The target, a PilZ domain-containing protein from Nitrospirota, poses a problem of mixed chemistry. Its site spans exposed strands, loops and the start of a helix, where hydrophobic side chains lie among charged and polar ones. A binder must cover the greasy patches without leaving their polar neighbours short of partners.

Target sequence: MDQAVTTTDRSPCPRNDRLDTMSAEKERKVRKARRVELRCTLRFSSGEIEGDATVTNISTSGCRAESDINMAEGLDVQVILQLPNQSLPVNVERASVRWVSGNAFGLSFNLFFPSERARLHTFLGHIK

Starting binder, a 63-residue minibinder: PLILPGETVDEANRRATREWLERKRRMLSAMGMSPREVEDYVDYLAPQYLVMIRRMLEAEAAQ

Predicted starting complex, target first:
């Protein structure tokens, strides 16, 4: 179990250099998209509260948004993202409020239908 | 989601999915989508909810 995905480690050698570079790039591409700065509308609902927020940056794993509604850390919400120049929104089944600062809050996207996550991923890949 | 007294898993799945999709319809309408756009997107989502909710119900029945 020591081969390409092995964590044996940082011993330098030509093969390790290639694996290290490829692993880092693969990990960045697979694990998370870069945060993209954009403005779009997000609608959230928890069953108790429902409202709109403005996204200010986003990745496939979460976003920063601002709202006049005070969010609470730990709140789980359903989310619908209205992306720029897209006729269909993107649906996130469960996101959690990770932090709150004034009108701003951070969401982590916890439950995401694979087809919906793929749509967001493709969209973000087209944004500079 | 819960299985109500007298429901099969299939009945509970359809009921819970419909309830979940009603919230989605309301959210989509509030964002300004037309009724036709809402139903098209809901129709696209529905099979995915049926799968997800059935898995939740079956997991609870196994425990």
């Amino acid at each position: 179990m020591d081969q390409a995905v092995t964590t044996t480690d940082r011993s330098p050698c030509p093969r390790n250099d290639r694996l290290d570079t490829m692993s880092a790039e693969k990990e960045r591409k697979v694990r998370k998209a870069r945060r993209v700065e954009l403005r779009c509308t997000l609608r959230f609902s928890s069953g108790e509260i429902e409202g709109d927020a403005t996204v200010t940056n986003i990745s496939t794993s979460g976003c920063r948004a601002e709202s006049d509604i005070n969010m609470a850390e730990g709140l789980d919400v359903q989310v619908i993202l209205q992306l720029p120049n897209q006729s269909l929104p993107v649906n996130v089944e469960r996101a959690s409020v990770r932090w709150v600062s004034g009108n701003a809050f951070g969401l982590s996207f916890n439950l995401f239908f694979p087809s919906e996550r793929a749509r967001l991923h493709t969209f973000l890949g087209h944004i500079k | 989601p819960l299985i109500l007294p007298g429901e099969t898993v299939d009945e509970a799945n359809r009921r819970a999915t419909r309830e979940w999709l009603e919230r989605k319809r309301r959210m989509l309408s509030a964002m300004g989508m037309s009724p036709r756009e809402v139903e098209d997107y809901v129709d696209y989502l529905a099979p995915q909810y049926l799968v997800m909710i059935r898995r939740m119900l079956e997991a609870e029945a196994a425990q």

Nothing here has been tested at the bench: structures and effects on binding alike are computed.

In the starting model, the binder's first helix lies across the target's strands, with M27 against target R43, F44, S45, Q78 and I80. The second helix presents Y41, Y44, L45, Q48, Y49 and M52 to the target's surface between L88 and E116. Each variant is built on and compared with the parent, the best design so far. Replacements always refer to the binder.

## Variant 1

How would you characterise the effect of R23Y/Y41F on binding? It is predicted to be about neutral, so the parent stays. Y23 keeps the arginine's hydrogen bond to target S45 and adds packing on S45 and Q78. F41 still lies against target L88, P89 and N91, but loses contact with E116 and, lacking a hydroxyl, the hydrogen bonds to the P89 and N91 backbone. The pose shifts, and gains may offset losses.

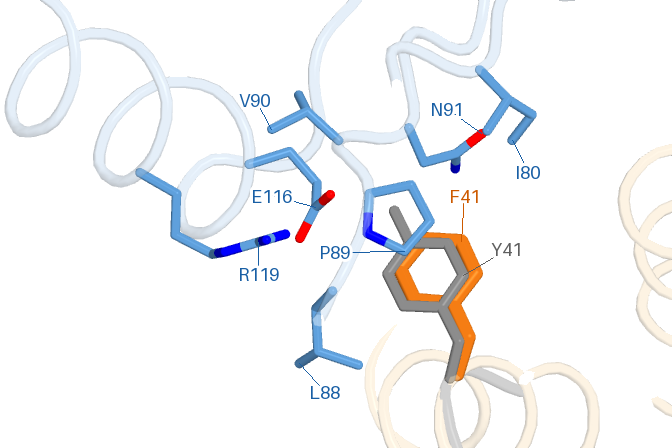
Y41F near target L88, P89, N91 and E116, with the old binder laid onto the new pose, the old side chain in gray, the new in orange and target residues in blue. The close-ups each come from a single predicted structure, whose polar contacts are dashed; only those that persist from model to model count as bonds in the text.

## Variant 2

Does R23K/Y41F compromise recognition of the target? No, predicted recognition is essentially unaffected, and the parent stays. K23 gives up the hydrogen bond to target S45 and only grazes Q78, while F41 keeps just its packing on target P89 and N91. The contacts do not explain why these losses cost so little, but the Y41 hydroxyl appears dispensable in this parent.

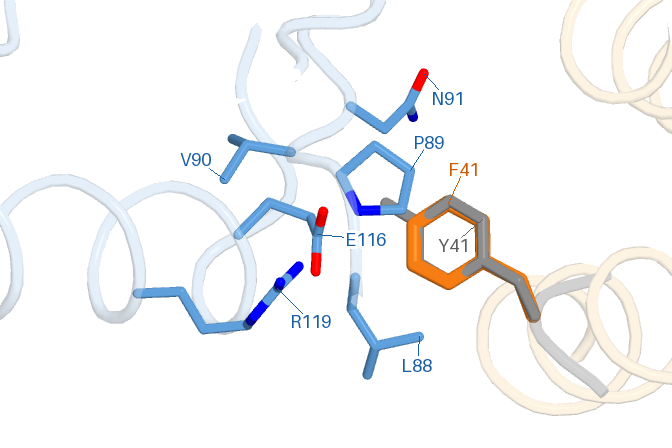
Y41F beside target L88, P89, N91 and E116.

## Variant 3

Should R23Y/K24M be considered a gain-of-binding variant? Yes, it is predicted to gain binding and becomes the parent. Y23 preserves the hydrogen bond to target S45 while packing on C13, P14 and S45. M24 trades the lysine's hydrogen bonds to target Q78 and N91 for packing on N91. Uncharged side chains may be easier to bury here, though neither replacement is tested alone.

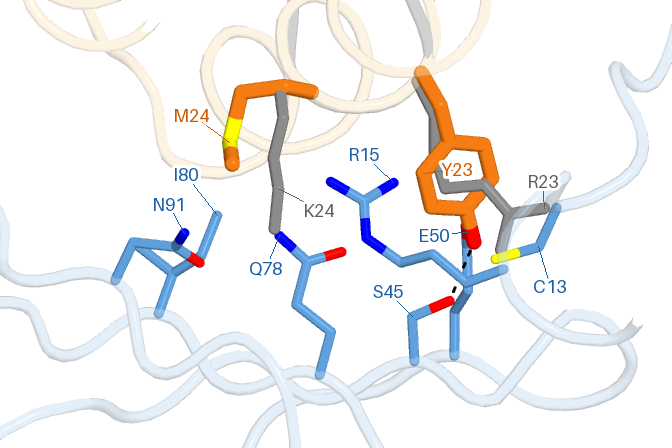
R23Y/K24M near target C13, S45, Q78 and N91, with the old binder laid onto the new pose.

## Variant 4

Does L45F/L57F sacrifice binding strength? Yes, predicted strength falls sharply, and the variant is dropped. In the parent, L45 rests on target F113 and E116, while L57 has no steady target contact. The variant cannot be placed reliably, so its contacts are unknown. A rigid ring may fit the leucine's space poorly, or F57 may disturb the binder itself.

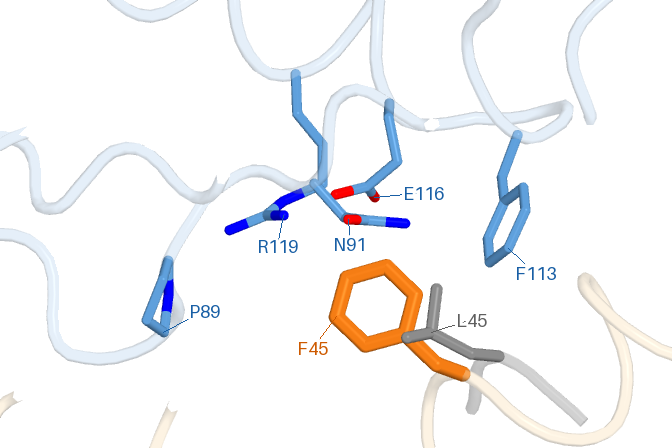
L45F with target N91, F113 and E116.

## Variant 5

Is M56R/E60S worth making? Probably not; binding is predicted to fall, and the parent stays. M56 packs on target R18 and M22, whereas R56 finds no lasting partner, perhaps because its charge is unwelcome near R18. Position 60 makes no steady contact either way. Binder M24, M27 and L45 also each lose a packing contact, although Y49 gains a hydrogen bond to target Q78.

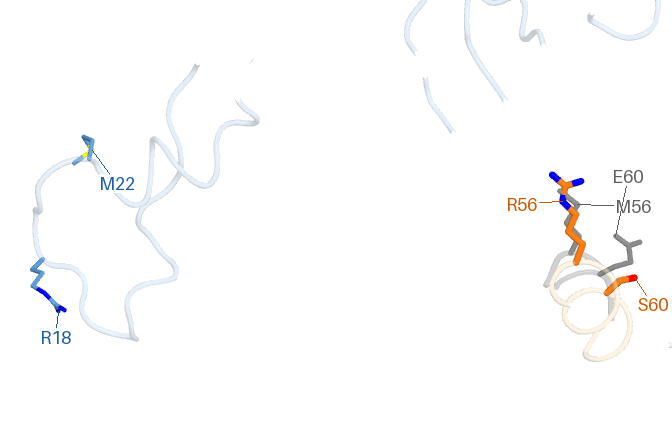
M56R/E60S with target R18 and M22.

## Variant 6

What effect does P1A/Y23W have on binding? Little or none is predicted, and neither replacement is kept. A1 loses the proline's contact with target R18. W23 still covers target C13 and P14 but no longer touches or hydrogen-bonds to S45. That bond seems optional, at least with another aromatic ring in place.

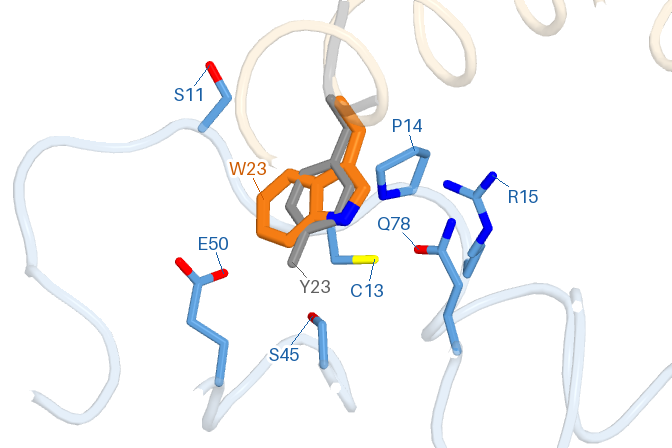
Y23W near target C13, P14 and S45.

## Variant 7

Does A30R/L45M compromise recognition? Yes, in the model it is badly compromised, so the parent stays. A30 sits against target R43. R30 reaches a salt bridge with target E50, but brings its positive charge close to R43, a plausible penalty. M45 touches target F113 and E116 as leucine does, yet binder Y41 loses its packing on E116 and its hydrogen bond to the P89 backbone. Either replacement could contribute.

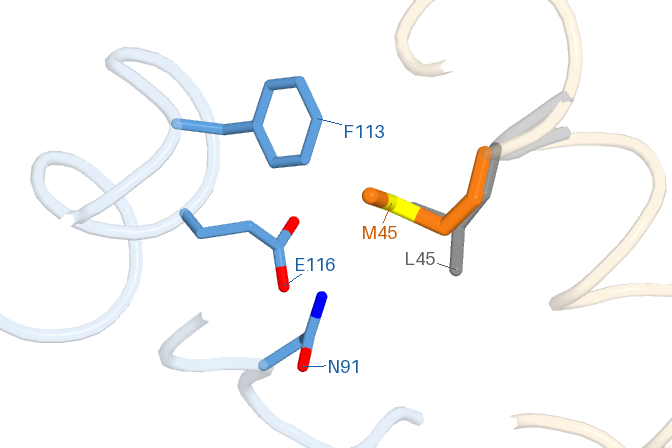
L45M with target N91, F113 and E116, the old binder laid onto the new pose.

## Variant 8

Does Y23I/Y44H count as a gain-of-binding variant? No, it is predicted to lose a great deal of binding and is discarded. Where Y23 covers target C13, P14 and S45, I23 only brushes S45 and Q78. Y44 hydrogen-bonds to target S115 and E116, but H44 scarcely reaches E116. The pose shifts, and binder Y49 loses its hydrogen bond to target E93. Both new side chains may simply be too short.

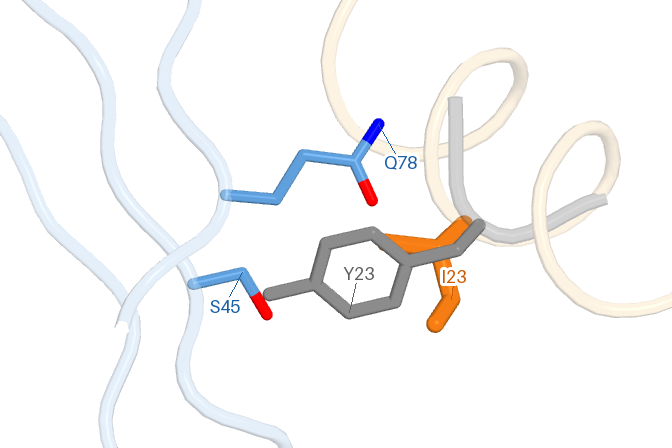
Y23I near target S45 and Q78, with the old binder laid onto the new pose.

## Variant 9

Is binding strength sacrificed by M31I/R55P? No, predicted strength improves, and this becomes the parent. I31 keeps the methionine's contacts with target R43 and Q82 and exchanges I80 for P89. Position 55 has no steady target contact before or after, but proline can bend a helix and may act indirectly.

The pose shifts. Binder W20 now hydrogen-bonds to target E93 and packs on F113, and Y23 settles on target Q78. The hydrogen bonds from Y23 to target S45 and from Y44 to target S115 disappear. The gain may come from this reseating, and belongs to the pair of replacements.

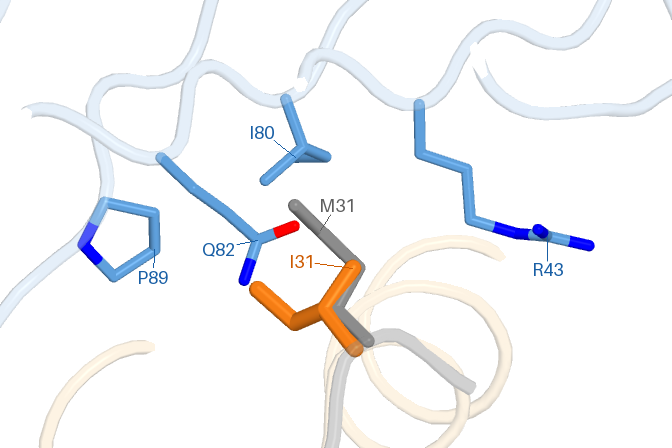
M31I among target R43, I80, Q82 and P89.

## Variant 10

Would A30G/L45N be worthwhile? Probably not; a steep fall in binding is predicted, and the parent stays. G30 loses the alanine's contact with target R43, and glycine tends to loosen helices. L45 now packs on target N91, F113 and E116, whereas N45 retains only F113 and adds a hydrogen bond to S115. That bond apparently cannot repay the lost packing, which extends to binder Y41's contact with target L88.

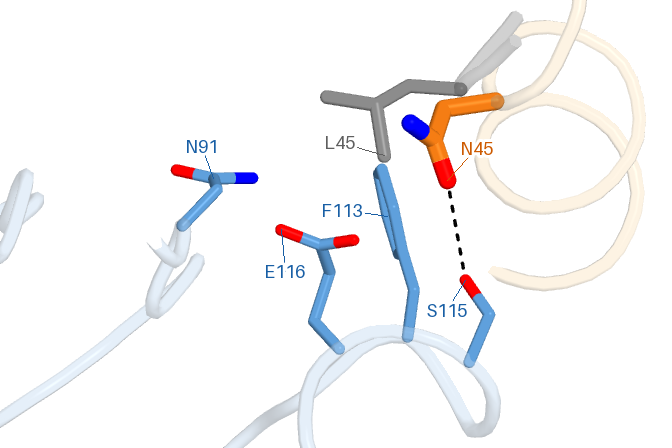
L45N with target N91, F113, S115 and E116.

## Variant 11

How would you describe the effect of I31R/L45K? It is predicted to be strongly unfavourable, and the variant is set aside. No trustworthy pose emerges, so only the parent's contacts offer clues. I31 lies on target R43, Q82 and P89, and L45 on target N91, F113 and E116. Both replacements put a charge where a hydrocarbon packs, and R31 may also repel target R43.

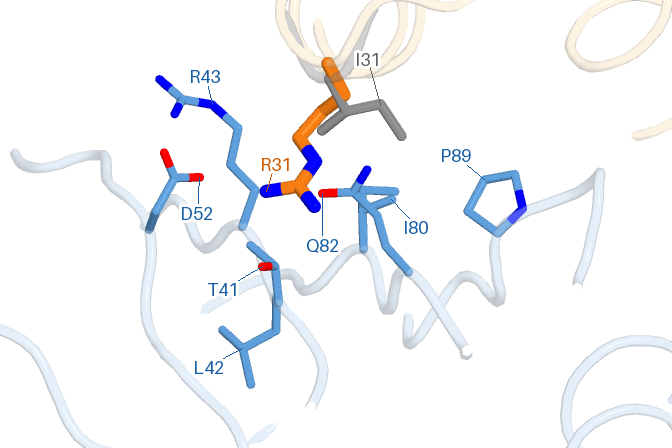
I31R near target R43, Q82 and P89, with the variant laid onto the earlier design's pose.

## Variant 12

Is recognition compromised by Y44K/L45F? Yes, predicted recognition suffers severely, and the parent stays. K44 loses the tyrosine's packing on target S115 and forms no steady salt bridge with nearby E116. F45 touches target F113 and E116 but not N91. Binder Y41 and Q48 lose hydrogen bonds to the backbone of target N91 and S115, respectively, suggesting that the second helix sits less snugly.

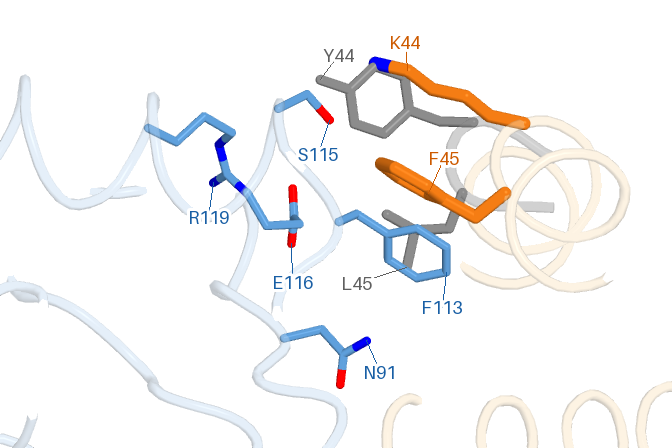
Y44K/L45F with target N91, F113, S115 and E116.

## Variant 13

Should M27I/Q48M be classed as a gain-of-binding variant? No, it is predicted to lose binding and is not kept. M27 spreads across target R43, F44, S45, E50 and I80, while the shorter, branched I27 only skims R43, E50 and I80. M48 still packs on target F113 but cannot make the glutamine's hydrogen bonds to the side chain and backbone of S115. Binder Y23 and Y44 regain their earlier hydrogen bonds, apparently without making up the loss.

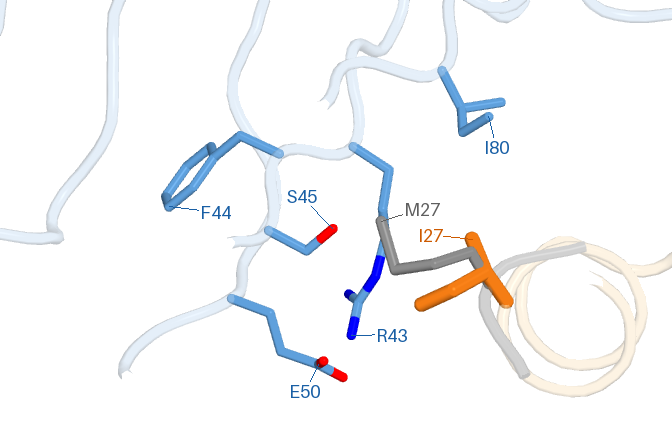
M27I near target R43, F44, S45, E50 and I80.

## Variant 14

Does Y44L/Q48R cost binding strength? Yes, a large loss is predicted, so the parent stays. Unlike tyrosine, L44 has no steady contact with target S115. R48 makes only glancing contact with that serine, giving up the glutamine's hydrogen bonds and its packing on target F113. Being able to donate hydrogen bonds seems insufficient here without the right length and shape.

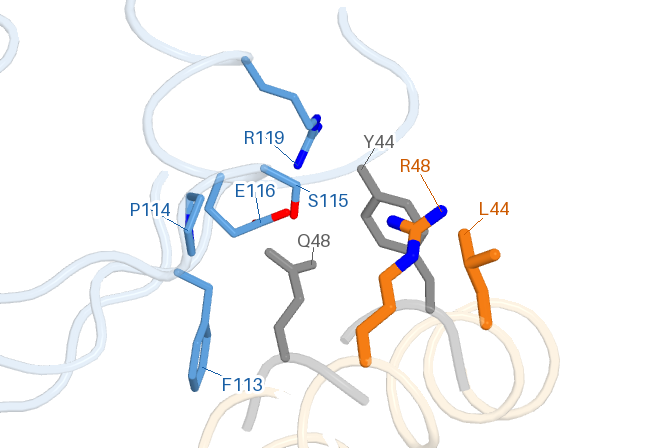
Y44L/Q48R with target F113, S115 and E116.

## Variant 15

Is R26Q/Y41R worth trying? Probably not; binding is expected to drop heavily, and neither replacement is carried forward. The variant's placement is too uncertain to read contacts from. Glutamine cannot reproduce R26's salt bridge with target E50, and arginine removes the Y41 ring that lies on target L88 and P89. The earlier tolerance of Y41F hints that this ring matters more than its hydroxyl, although losing the salt bridge could also explain the fall.

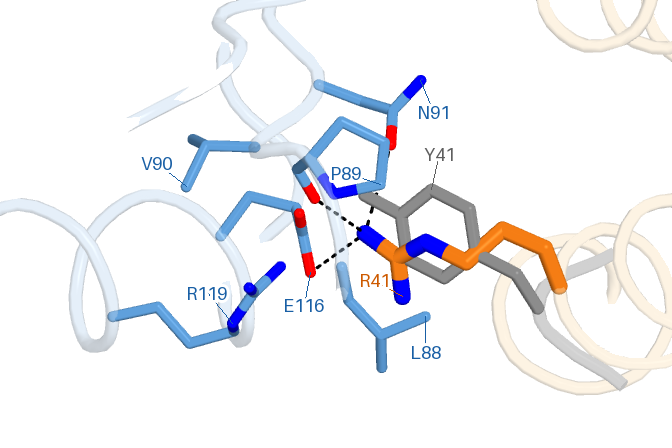
Y41R with target L88, P89, N91 and E116.

## Variant 16

How would you characterise the effect of M27L/I31M? It is strongly unfavourable for predicted binding, and the parent stays. L27 keeps target S45 and E50 and picks up Q78, but loses R43, F44 and I80. M31 returns to target I80 at the expense of P89. Since M31 serves in earlier parents, suspicion falls on leucine's shorter reach at 27, though the reversal may contribute too.

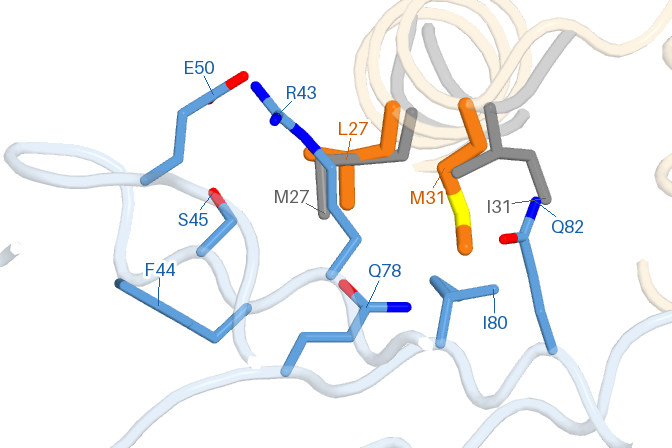
M27L/I31M among target R43, F44, S45, Q78, I80 and Q82.

## What this target asks of a binder

The best design overall is variant 9, which carries R23Y/K24M/M31I/R55P. It is predicted to bind far better than the starting binder, with a confidently modelled interface.

Final binder: PLILPGETVDEANRRATREWLEYMRRMLSAIGMSPREVEDYVDYLAPQYLVMIRPMLEAEAAQ

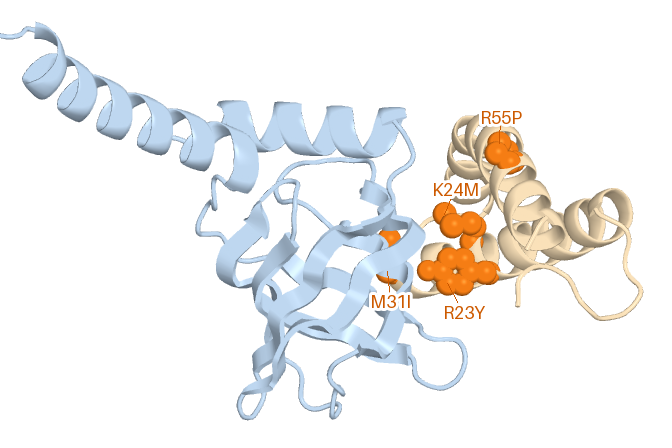
The final complex, with the target in pale blue, the binder in pale orange and side chains that differ from the start as orange spheres.

Because replacements come in pairs, preferences at single positions are inferences. On the binder's first helix, the predictions favor a long, flexible methionine at 27 across the target's strands, with an aromatic ring at 23, methionine at 24 and isoleucine at 31. They also favor keeping a small alanine at 30 against target R43, R26 paired with target E50, and W20 beside target E93 and F113.

On the second helix, they favor an aromatic ring at 41 over target L88 and P89, tyrosine at 44, leucine at 45 and glutamine at 48 to hydrogen-bond with target S115. Binder Y49 and M52 complete the packing around target F113, and P55 accompanies the improved pose without steady contact of its own.

The predictions disfavor new positive charge near target R43 or in place of packed hydrophobic residues, shorter side chains at 27 and 44, and every alternative tried at 45. Overall, they favor well-fitted packing, even at the price of some hydrogen bonds.